# Fitting a minibinder to a MaoC-like domain

The binder covers a two-part surface on its target, a MaoC-like domain-containing protein. An exposed strand edge offers backbone hydrogen bonds, flanked by aromatic side chains. Beside it, helices and loops present a mix of nonpolar and charged groups.

Target sequence: MGVGETVKISRKFSEKDVEKRSNLTGDANPIFLSREFAREVGFDRQLIPGDLLGTIISNILGTKLPGLGTNWLKQEFRFLNPAYVGDEITGKVEITRIRPEKDLVDLKNTCIRSDGTTVLQGKSLVLVKDLQQS

Starting minibinder, 91 residues: MKIKVEYDPSEGLIKVFVGENLTPQQQLFVALSAVNNVFGVGFNITVSLEKLEDNPDGVLVRVELEQDGETRKLRVEIEYISQEELEEKLQ

Modelled complex:
Amino acid sequence: MGVGETVKISRKFSEKDVEKRSNLTGDANPIFLSREFAREVGFDRQLIPGDLLGTIISNILGTKLPGLGTNWLKQEFRFLNPAYVGDEITGKVEITRIRPEKDLVDLKNTCIRSDGTTVLQGKSLVLVKDLQQS
Amino acid sequence: MKIKVEYDPSEGLIKVFVGENLTPQQQLFVALSAVNNVFGVGFNITVSLEKLEDNPDGVLVRVELEQDGETRKLRVEIEYISQEELEEKLQ
């Protein structure tokens, strides 16, 4: 594991995925659930909620880079452009700093739509046990 | 997993009740979901995870939210309760 190491994961979120999230969270905001409502307020179709976009990043952090044993301490997300239900979203995570004496890793993250538009930009600070032994 | 979200705008506090312990990744998801629930879309967010000092069964998530050119500092308190208590709150 080193500075500049990068992992990408792509995912689509369907209408069913967003409906399931709404049922779990109680968040029935029609901007996520109704194509007609989303268009009335100026968007092409239903938006992917920011928490679902964030799961692409958390999946990378917890399973790929740094991977198992990663504990989240701080996260910044900037949602620069809308992401739409049905879009293929590619999340990317890159290590920007390692402090092995403190078990700390800093990472930058992005999510982009298939047309190249950035929908999420962020920074993660994580704790990774046993960095000095790896 | 189900959650119950309650917002107190006078205190800048979002309370989230869950029926199980959460990993830090799940805590982030729940905090973002609570903010989405209350504020919708069009925001940028920074979250920091801390233990809730006066509640050993809770987690404090400090949130800095930027929306429509304004910045708000919020707290999301994630409180672990029994499944029975959670079902009562969801009714």

All structures and outcomes here are model predictions, so experiments might show something different.

Initially, I45, V47 and L49 in the binder's third strand pair with the backbone of target F77, Q75 and L73. Its first helix sets Q25 and L28 against target W72, and F29, L32 and S33 around target D51. This design is the initial running best, and every change refers to a binder residue.

## V5T and F29W

Relative to the running best, V5T with F29W is predicted to make a better binder. In the first helix, W29 keeps phenylalanine's packing against target D51 and T55, reaches target T25, and hydrogen-bonds to D51. In the first strand, T5 gives up a faint contact with target T25. Tryptophan's larger ring and NH donor may help, though the changes are not tested separately. Both carry forward.

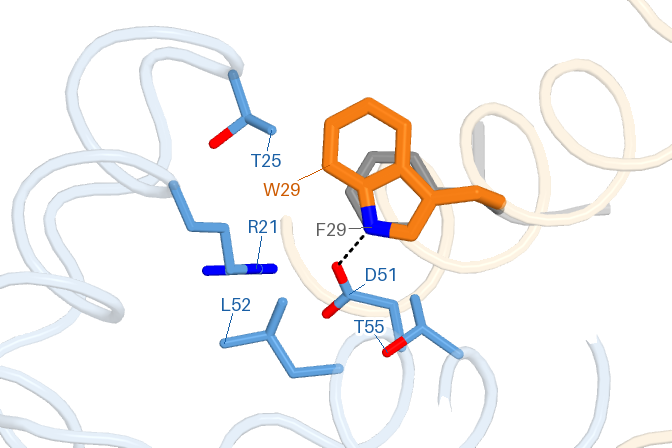
F29W beside target T25, D51 and T55, with the old side chain gray, the new one orange and target residues blue. Here and below, any dashes link polar atoms that lie close in one sampled model; only those that persist from model to model count as bonds in the text.

## I45E, V47L and L49N

Computed against the running best, I45E, V47L and L49N are strongly negative for binding. The original residues pair with target F77, Q75 and L73, whereas the variant cannot be placed reliably. Side chains matter even where the backbone makes the bonds: beta-branched isoleucine and valine favor strands, so replacing them may destabilize the pairing. The changes are dropped.

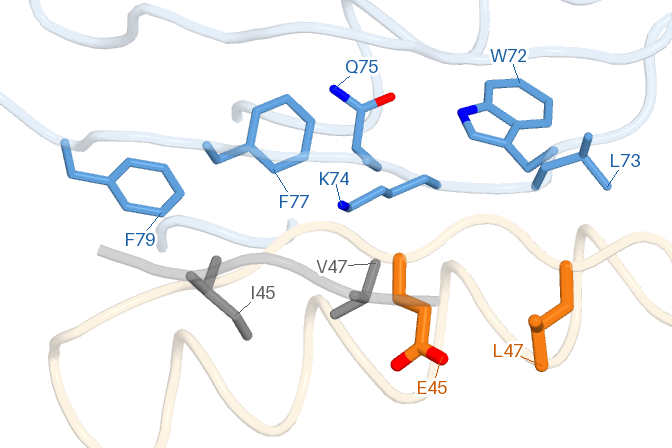
V47L and I45E, laid onto the earlier design's pose, beside target Q75, F77 and F79.

## Q25Y and L32I

Q25Y and L32I are expected to leave the binder holding the target much less tightly. Beforehand, these helix positions rest against target W72 and against target D51 and F77, respectively. Afterward, no dependable binding arrangement emerges. A bulky tyrosine and a beta-branched isoleucine may disturb how the helix seats, and neither is kept.

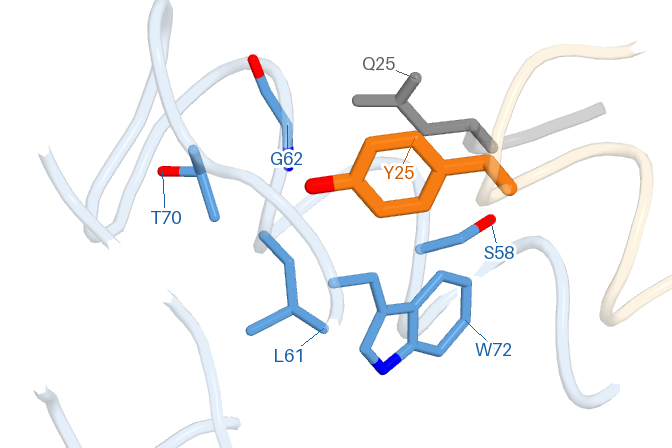
Q25Y among target S58, G62, T70 and W72.

## K2H and N36I

For K2H with N36I, the predicted outcome is a large gain of affinity. Loop position 2 only grazes target N23 and L24 either way. In the helix, N36 lies loosely near several residues, including target F32, G50 and D51, while I36 packs against D51. A nonpolar side chain plausibly fills this space without the cost of burying an amide.

The binder also shifts. Its M1 and I3 gain packing with target L24, and its strand now pairs V47, L49 and K51 with target F77, Q75 and L73, a slide of two residues. The gain may reflect this whole rearrangement. Both changes carry forward.

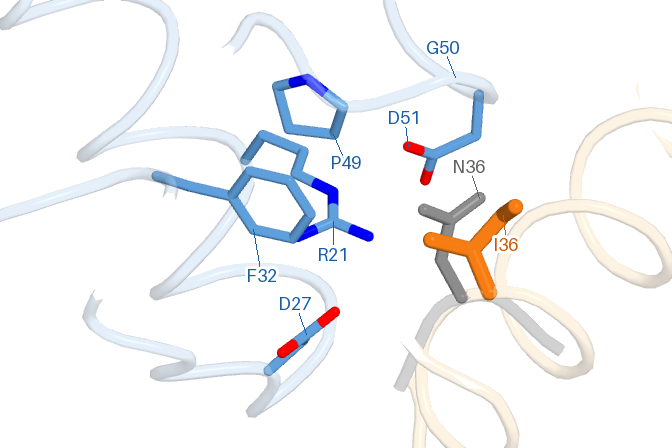
N36I among target D27, F32, G50 and D51.

## L32F, F43Y and K51N

When L32F, F43Y and K51N are evaluated for binding, the computed call is strongly unfavorable. The new helix ring at position 32 adds target G50 to leucine's contacts. However, the binder's loop residue 43 loses target L47, and strand residue 51 loses its hydrogen bond to target N71 while staying paired with target L73. These losses, or crowding by the ring, could be responsible. The running best stands.

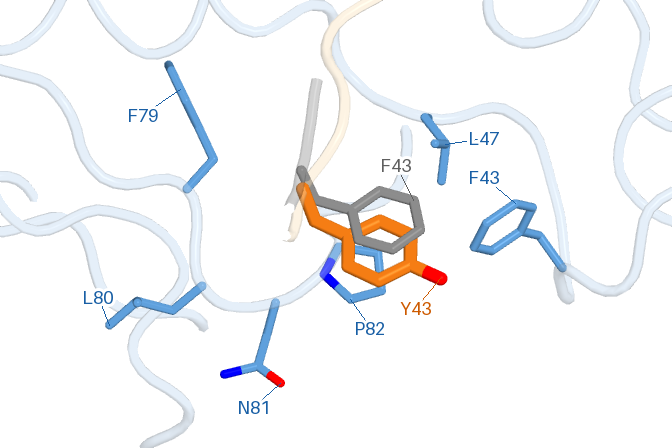
Binder change F43Y near target F43, L47, N81 and P82.

## L28F and S48G

If L28F and S48G are introduced, the predicted verdict is impaired binding. Helix residue 28 keeps target W72 but trades target K74 for Q75 and F77, and the binder's N-terminus loses packing with target L24. Position 48 makes little contact either way, though glycine's flexibility may weaken the strand. Neither change stays.

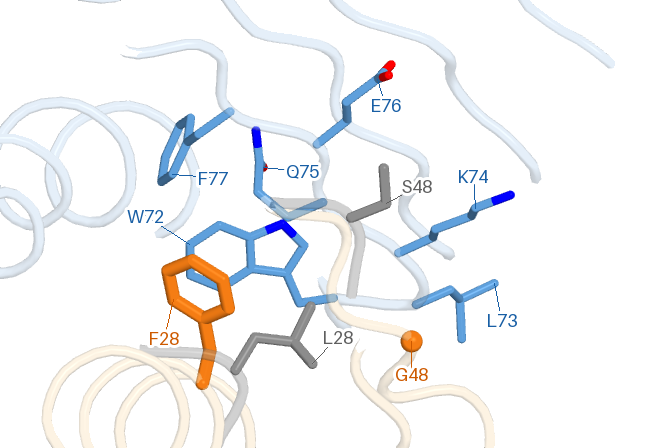
L28F and S48G alongside target W72, K74, Q75 and F77.

## S33R and L49A

Compared with the running best, S33R and L49A make a far poorer binder in the prediction. The small helix residue S33 hydrogen-bonds to target D51. Arginine bonds instead to the backbone of target T25 and brings its positive charge close to target R21, suggesting repulsion. Strand residue A49 stays paired with target Q75, but binder I3 loses its backbone bond to target L24. Both changes are discarded.

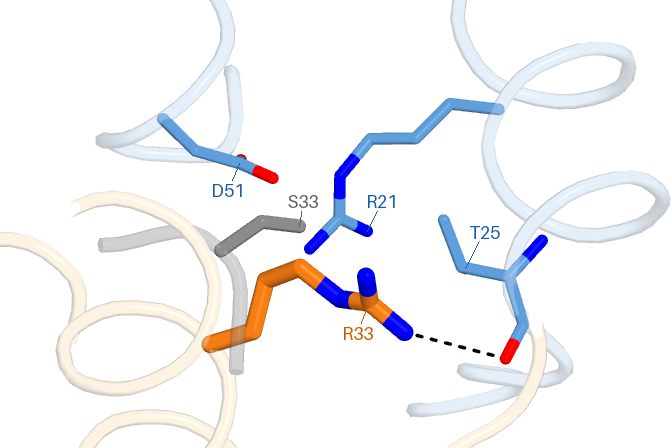
S33R near target R21, T25 and D51.

## L32I, N37D and K51E

The computed effect of L32I, N37D and K51E on binding is sharply negative. In the running best, L32 meets target D51, F77 and F79, N37 bonds to the backbone of target T25 beside D27, and K51 bonds to target N71. The variant has no trustworthy placement. An aspartate next to target D27 could be repelled, and L32I again accompanies a large setback. None is retained.

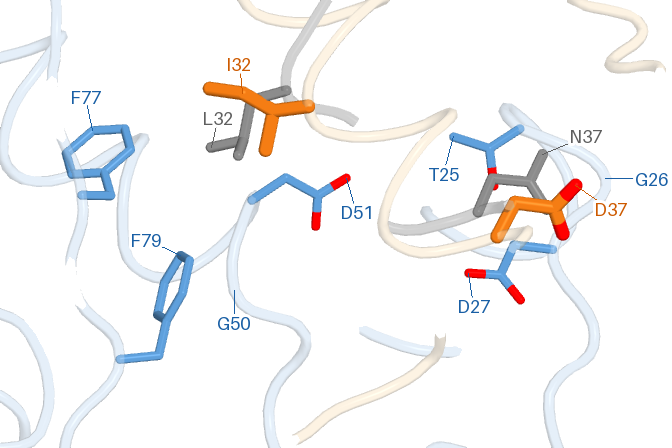
L32I and N37D with target T25, D27, D51, F77 and F79.

## P24Q and V47R

P24Q and V47R probably leave the binder much less tightly bound, according to the prediction. P24, at the start of the helix, touches target N71, and V47 pairs with target F77. The new contacts are too uncertain to describe, but a long, charged arginine may fit poorly by the target's aromatic rings. The running best is unchanged.

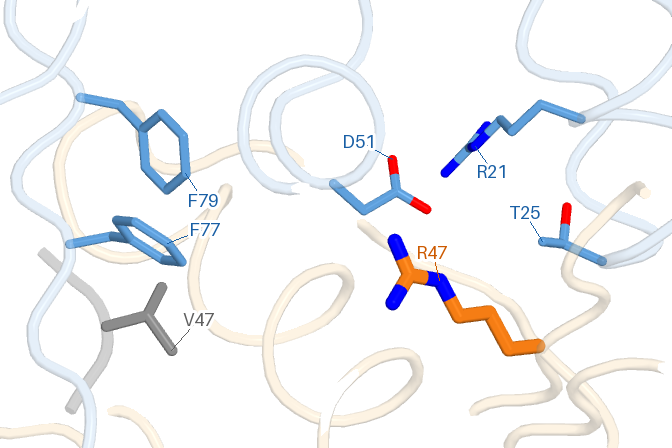
V47R, laid onto the earlier design's pose, near target D51, F77 and F79.

## S48E and E50D

For S48E with E50D, the prediction is a large loss of affinity. Strand position 48 goes from marginal contact to a salt bridge with target K74, while the shortened residue 50 lets go of that lysine. The binder shifts, and M1 and I3 lose packing with target L24. A new salt bridge apparently need not compensate for disruption elsewhere. Both changes are dropped.

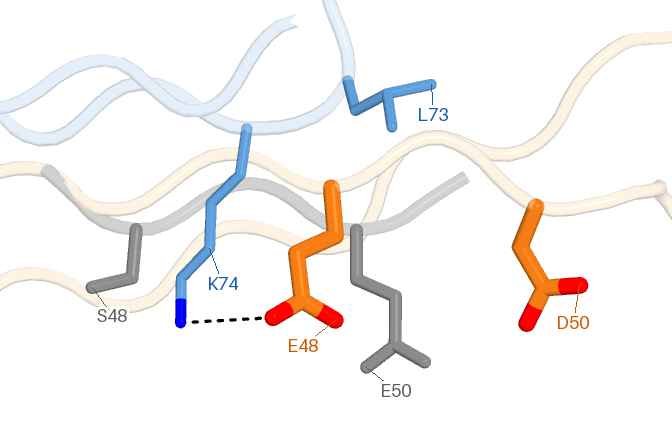
S48E and E50D beside target L73 and K74, with the old binder laid onto the new pose.

## P24T and K51Y

The modelled call on P24T with K51Y is unfavorable for binding. Threonine replaces proline's packing against target N71 with a hydrogen bond. Tyrosine gives up lysine's bond to that asparagine, packs against target W72 and L73, and preserves the strand pairing. These exchanges do not clearly explain the decline, and neither change is kept.

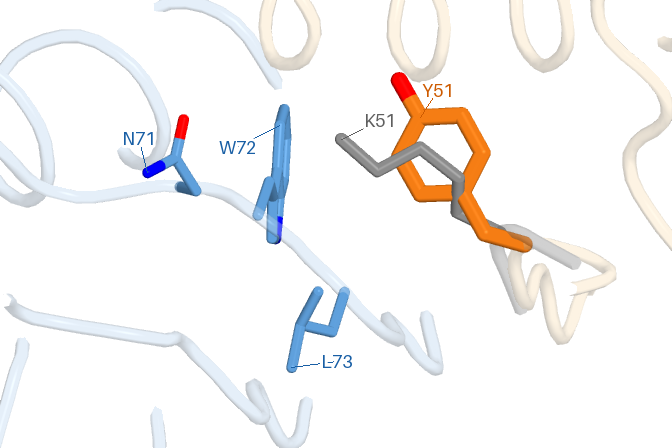
K51Y beside target N71, W72 and L73.

## H2K, W29F and G42P

With H2K, W29F and G42P introduced, the predicted verdict is improved binding. The first two restore starting residues: position 2 remains peripheral, and F29 holds target D51 and T55 without tryptophan's hydrogen bond or contact with target L24. In the loop before the third strand, G42 only brushes the target, whereas P42 packs against target F32 and L47. Proline may both cover this nonpolar patch and stiffen the loop, though its share is not isolated. All three carry forward.

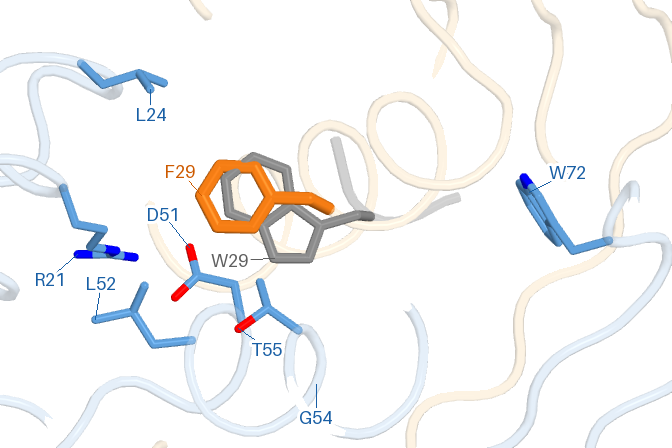
W29F among target L24, D51, T55 and W72.

## Q25Y, L32F and E50D

Relative to the running best, Q25Y, L32F and E50D yield a much poorer predicted binder. Residue 25 trades target S58 for W72, and residue 50 still touches target K74. The ring at position 32 reaches target G50, while binder I36 loses target G50 and F32. The larger side chain may be displacing its helix neighbor. These changes are set aside.

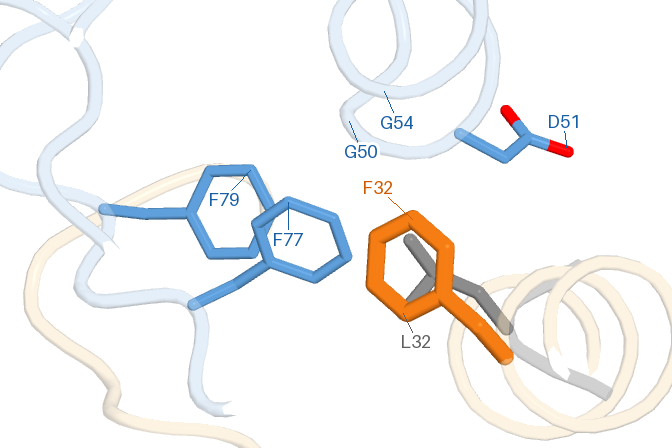
L32F among target G50, D51, F77 and F79.

## L28M, F29A and G40L

Computed against the running best, L28M, F29A and G40L are heavily negative for binding. M28 keeps target W72, and loop residue L40 gains packing with target N29 and F32. Alanine at position 29, however, loses the ring's contacts with target D51 and T55. The resulting gap is a plausible cause, alongside binder N37's lost bond to target T25. None carries forward.

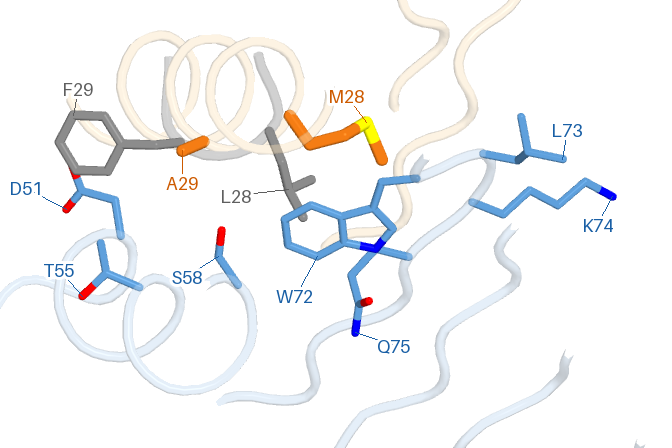
L28M and F29A with target D51, T55, W72 and K74.

## L28M, V47L and D54V

L28M, V47L and D54V are expected to loosen binding. M28 keeps target W72 but exchanges target Q75 for L73 and K74. Along the binder's strand, residue 47 retains its contacts with target F77 and F79, and residue 54 loses a glancing touch on target N71. The cost may be indirect, since binder L32 loses target F79 and binder P42 loses target L47. The running best stands.

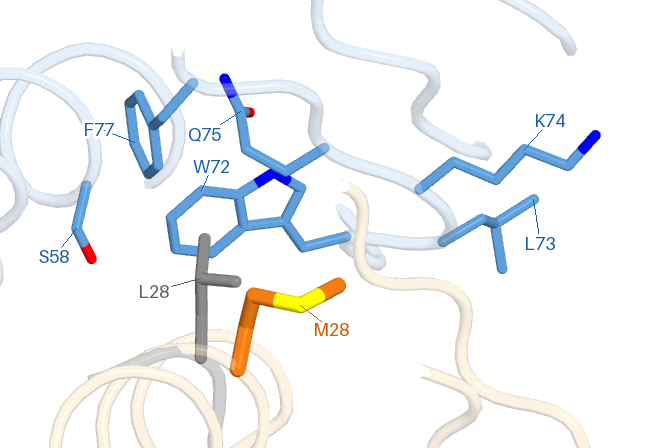
L28M beside target W72, L73, K74 and Q75.

## F29W, I36S and L49K

For F29W, I36S and L49K, predicted affinity is essentially unchanged. Serine surrenders isoleucine's packing with target F32, G50 and D51. Meanwhile, W29 adds contact with target T25 and a hydrogen bond to target D51. The binder shifts, with K49 bonding to target N71 and W72 and pairing with target L73 instead of Q75. Gains and losses may cancel, and the changes are not adopted.

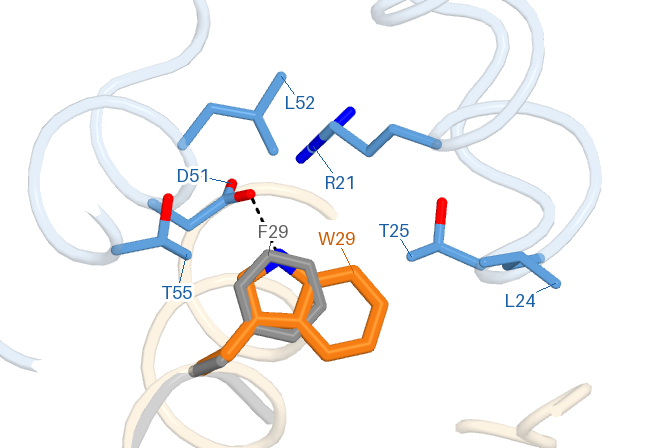
F29W near target L24, T25, D51 and T55.

## F29Q and I45V

Evaluated for binding, F29Q with I45V receives a neutral prediction. Q29 still packs against target T55 and replaces ring packing at target D51 with a hydrogen bond to its backbone. V45, beta-branched like isoleucine, preserves both pairing and packing with target F79. Each seems an adequate substitute, but the running best remains.

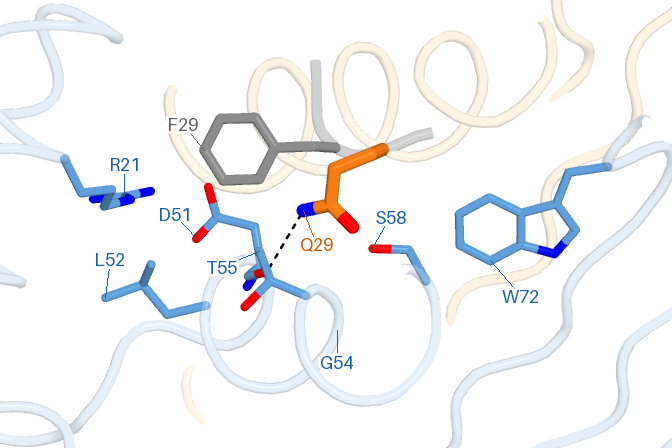
F29Q among target D51, G54, T55 and S58.

## The resulting design

The overall best differs from the start by V5T, N36I and G42P. It is predicted to bind far better, and its interface is modelled with confidence.

Final sequence: MKIKTEYDPSEGLIKVFVGENLTPQQQLFVALSAVINVFGVPFNITVSLEKLEDNPDGVLVRVELEQDGETRKLRVEIEYISQEELEEKLQ

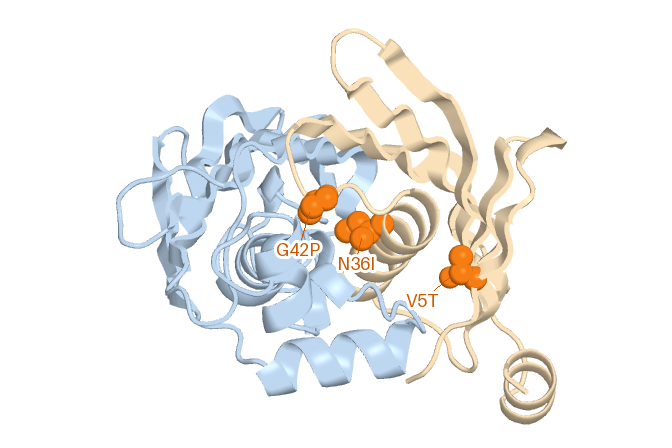
The final complex, with the target pale blue, the binder pale orange and side chains that differ from the start as orange spheres.

## What this target wants from a binder

The predictions favor a strand that pairs binder positions 45, 47, 49 and 51 with target F79, F77, Q75 and L73. Beta-branched nonpolar residues suit 45 and 47, and lysine at 51 can reach target N71.

On the binder's helix, they favor leucines at 28 and 32 against the target's aromatic rings, a small hydrogen-bonding serine at 33 for target D51, and neutral asparagine at 37 beside target D27. Position 29 accepts phenylalanine, tryptophan or glutamine, all long enough to reach target D51 and T55. Isoleucine at 36 and proline at 42 cover the patch around target F32, although serine at 36 is tolerated alongside other changes. At the edges, binder I3 holds target L24, and binder F43 rests against target L47 and P82.

Because the changes come in groups, the warnings are inferences. The predictions argue against charges at binder positions 45 and 47, glycine within the pairing strand, a ring or beta branch at 32, alanine at 29, and like charges near target R21 or D27. They favor new contacts that leave both helix and strand well seated.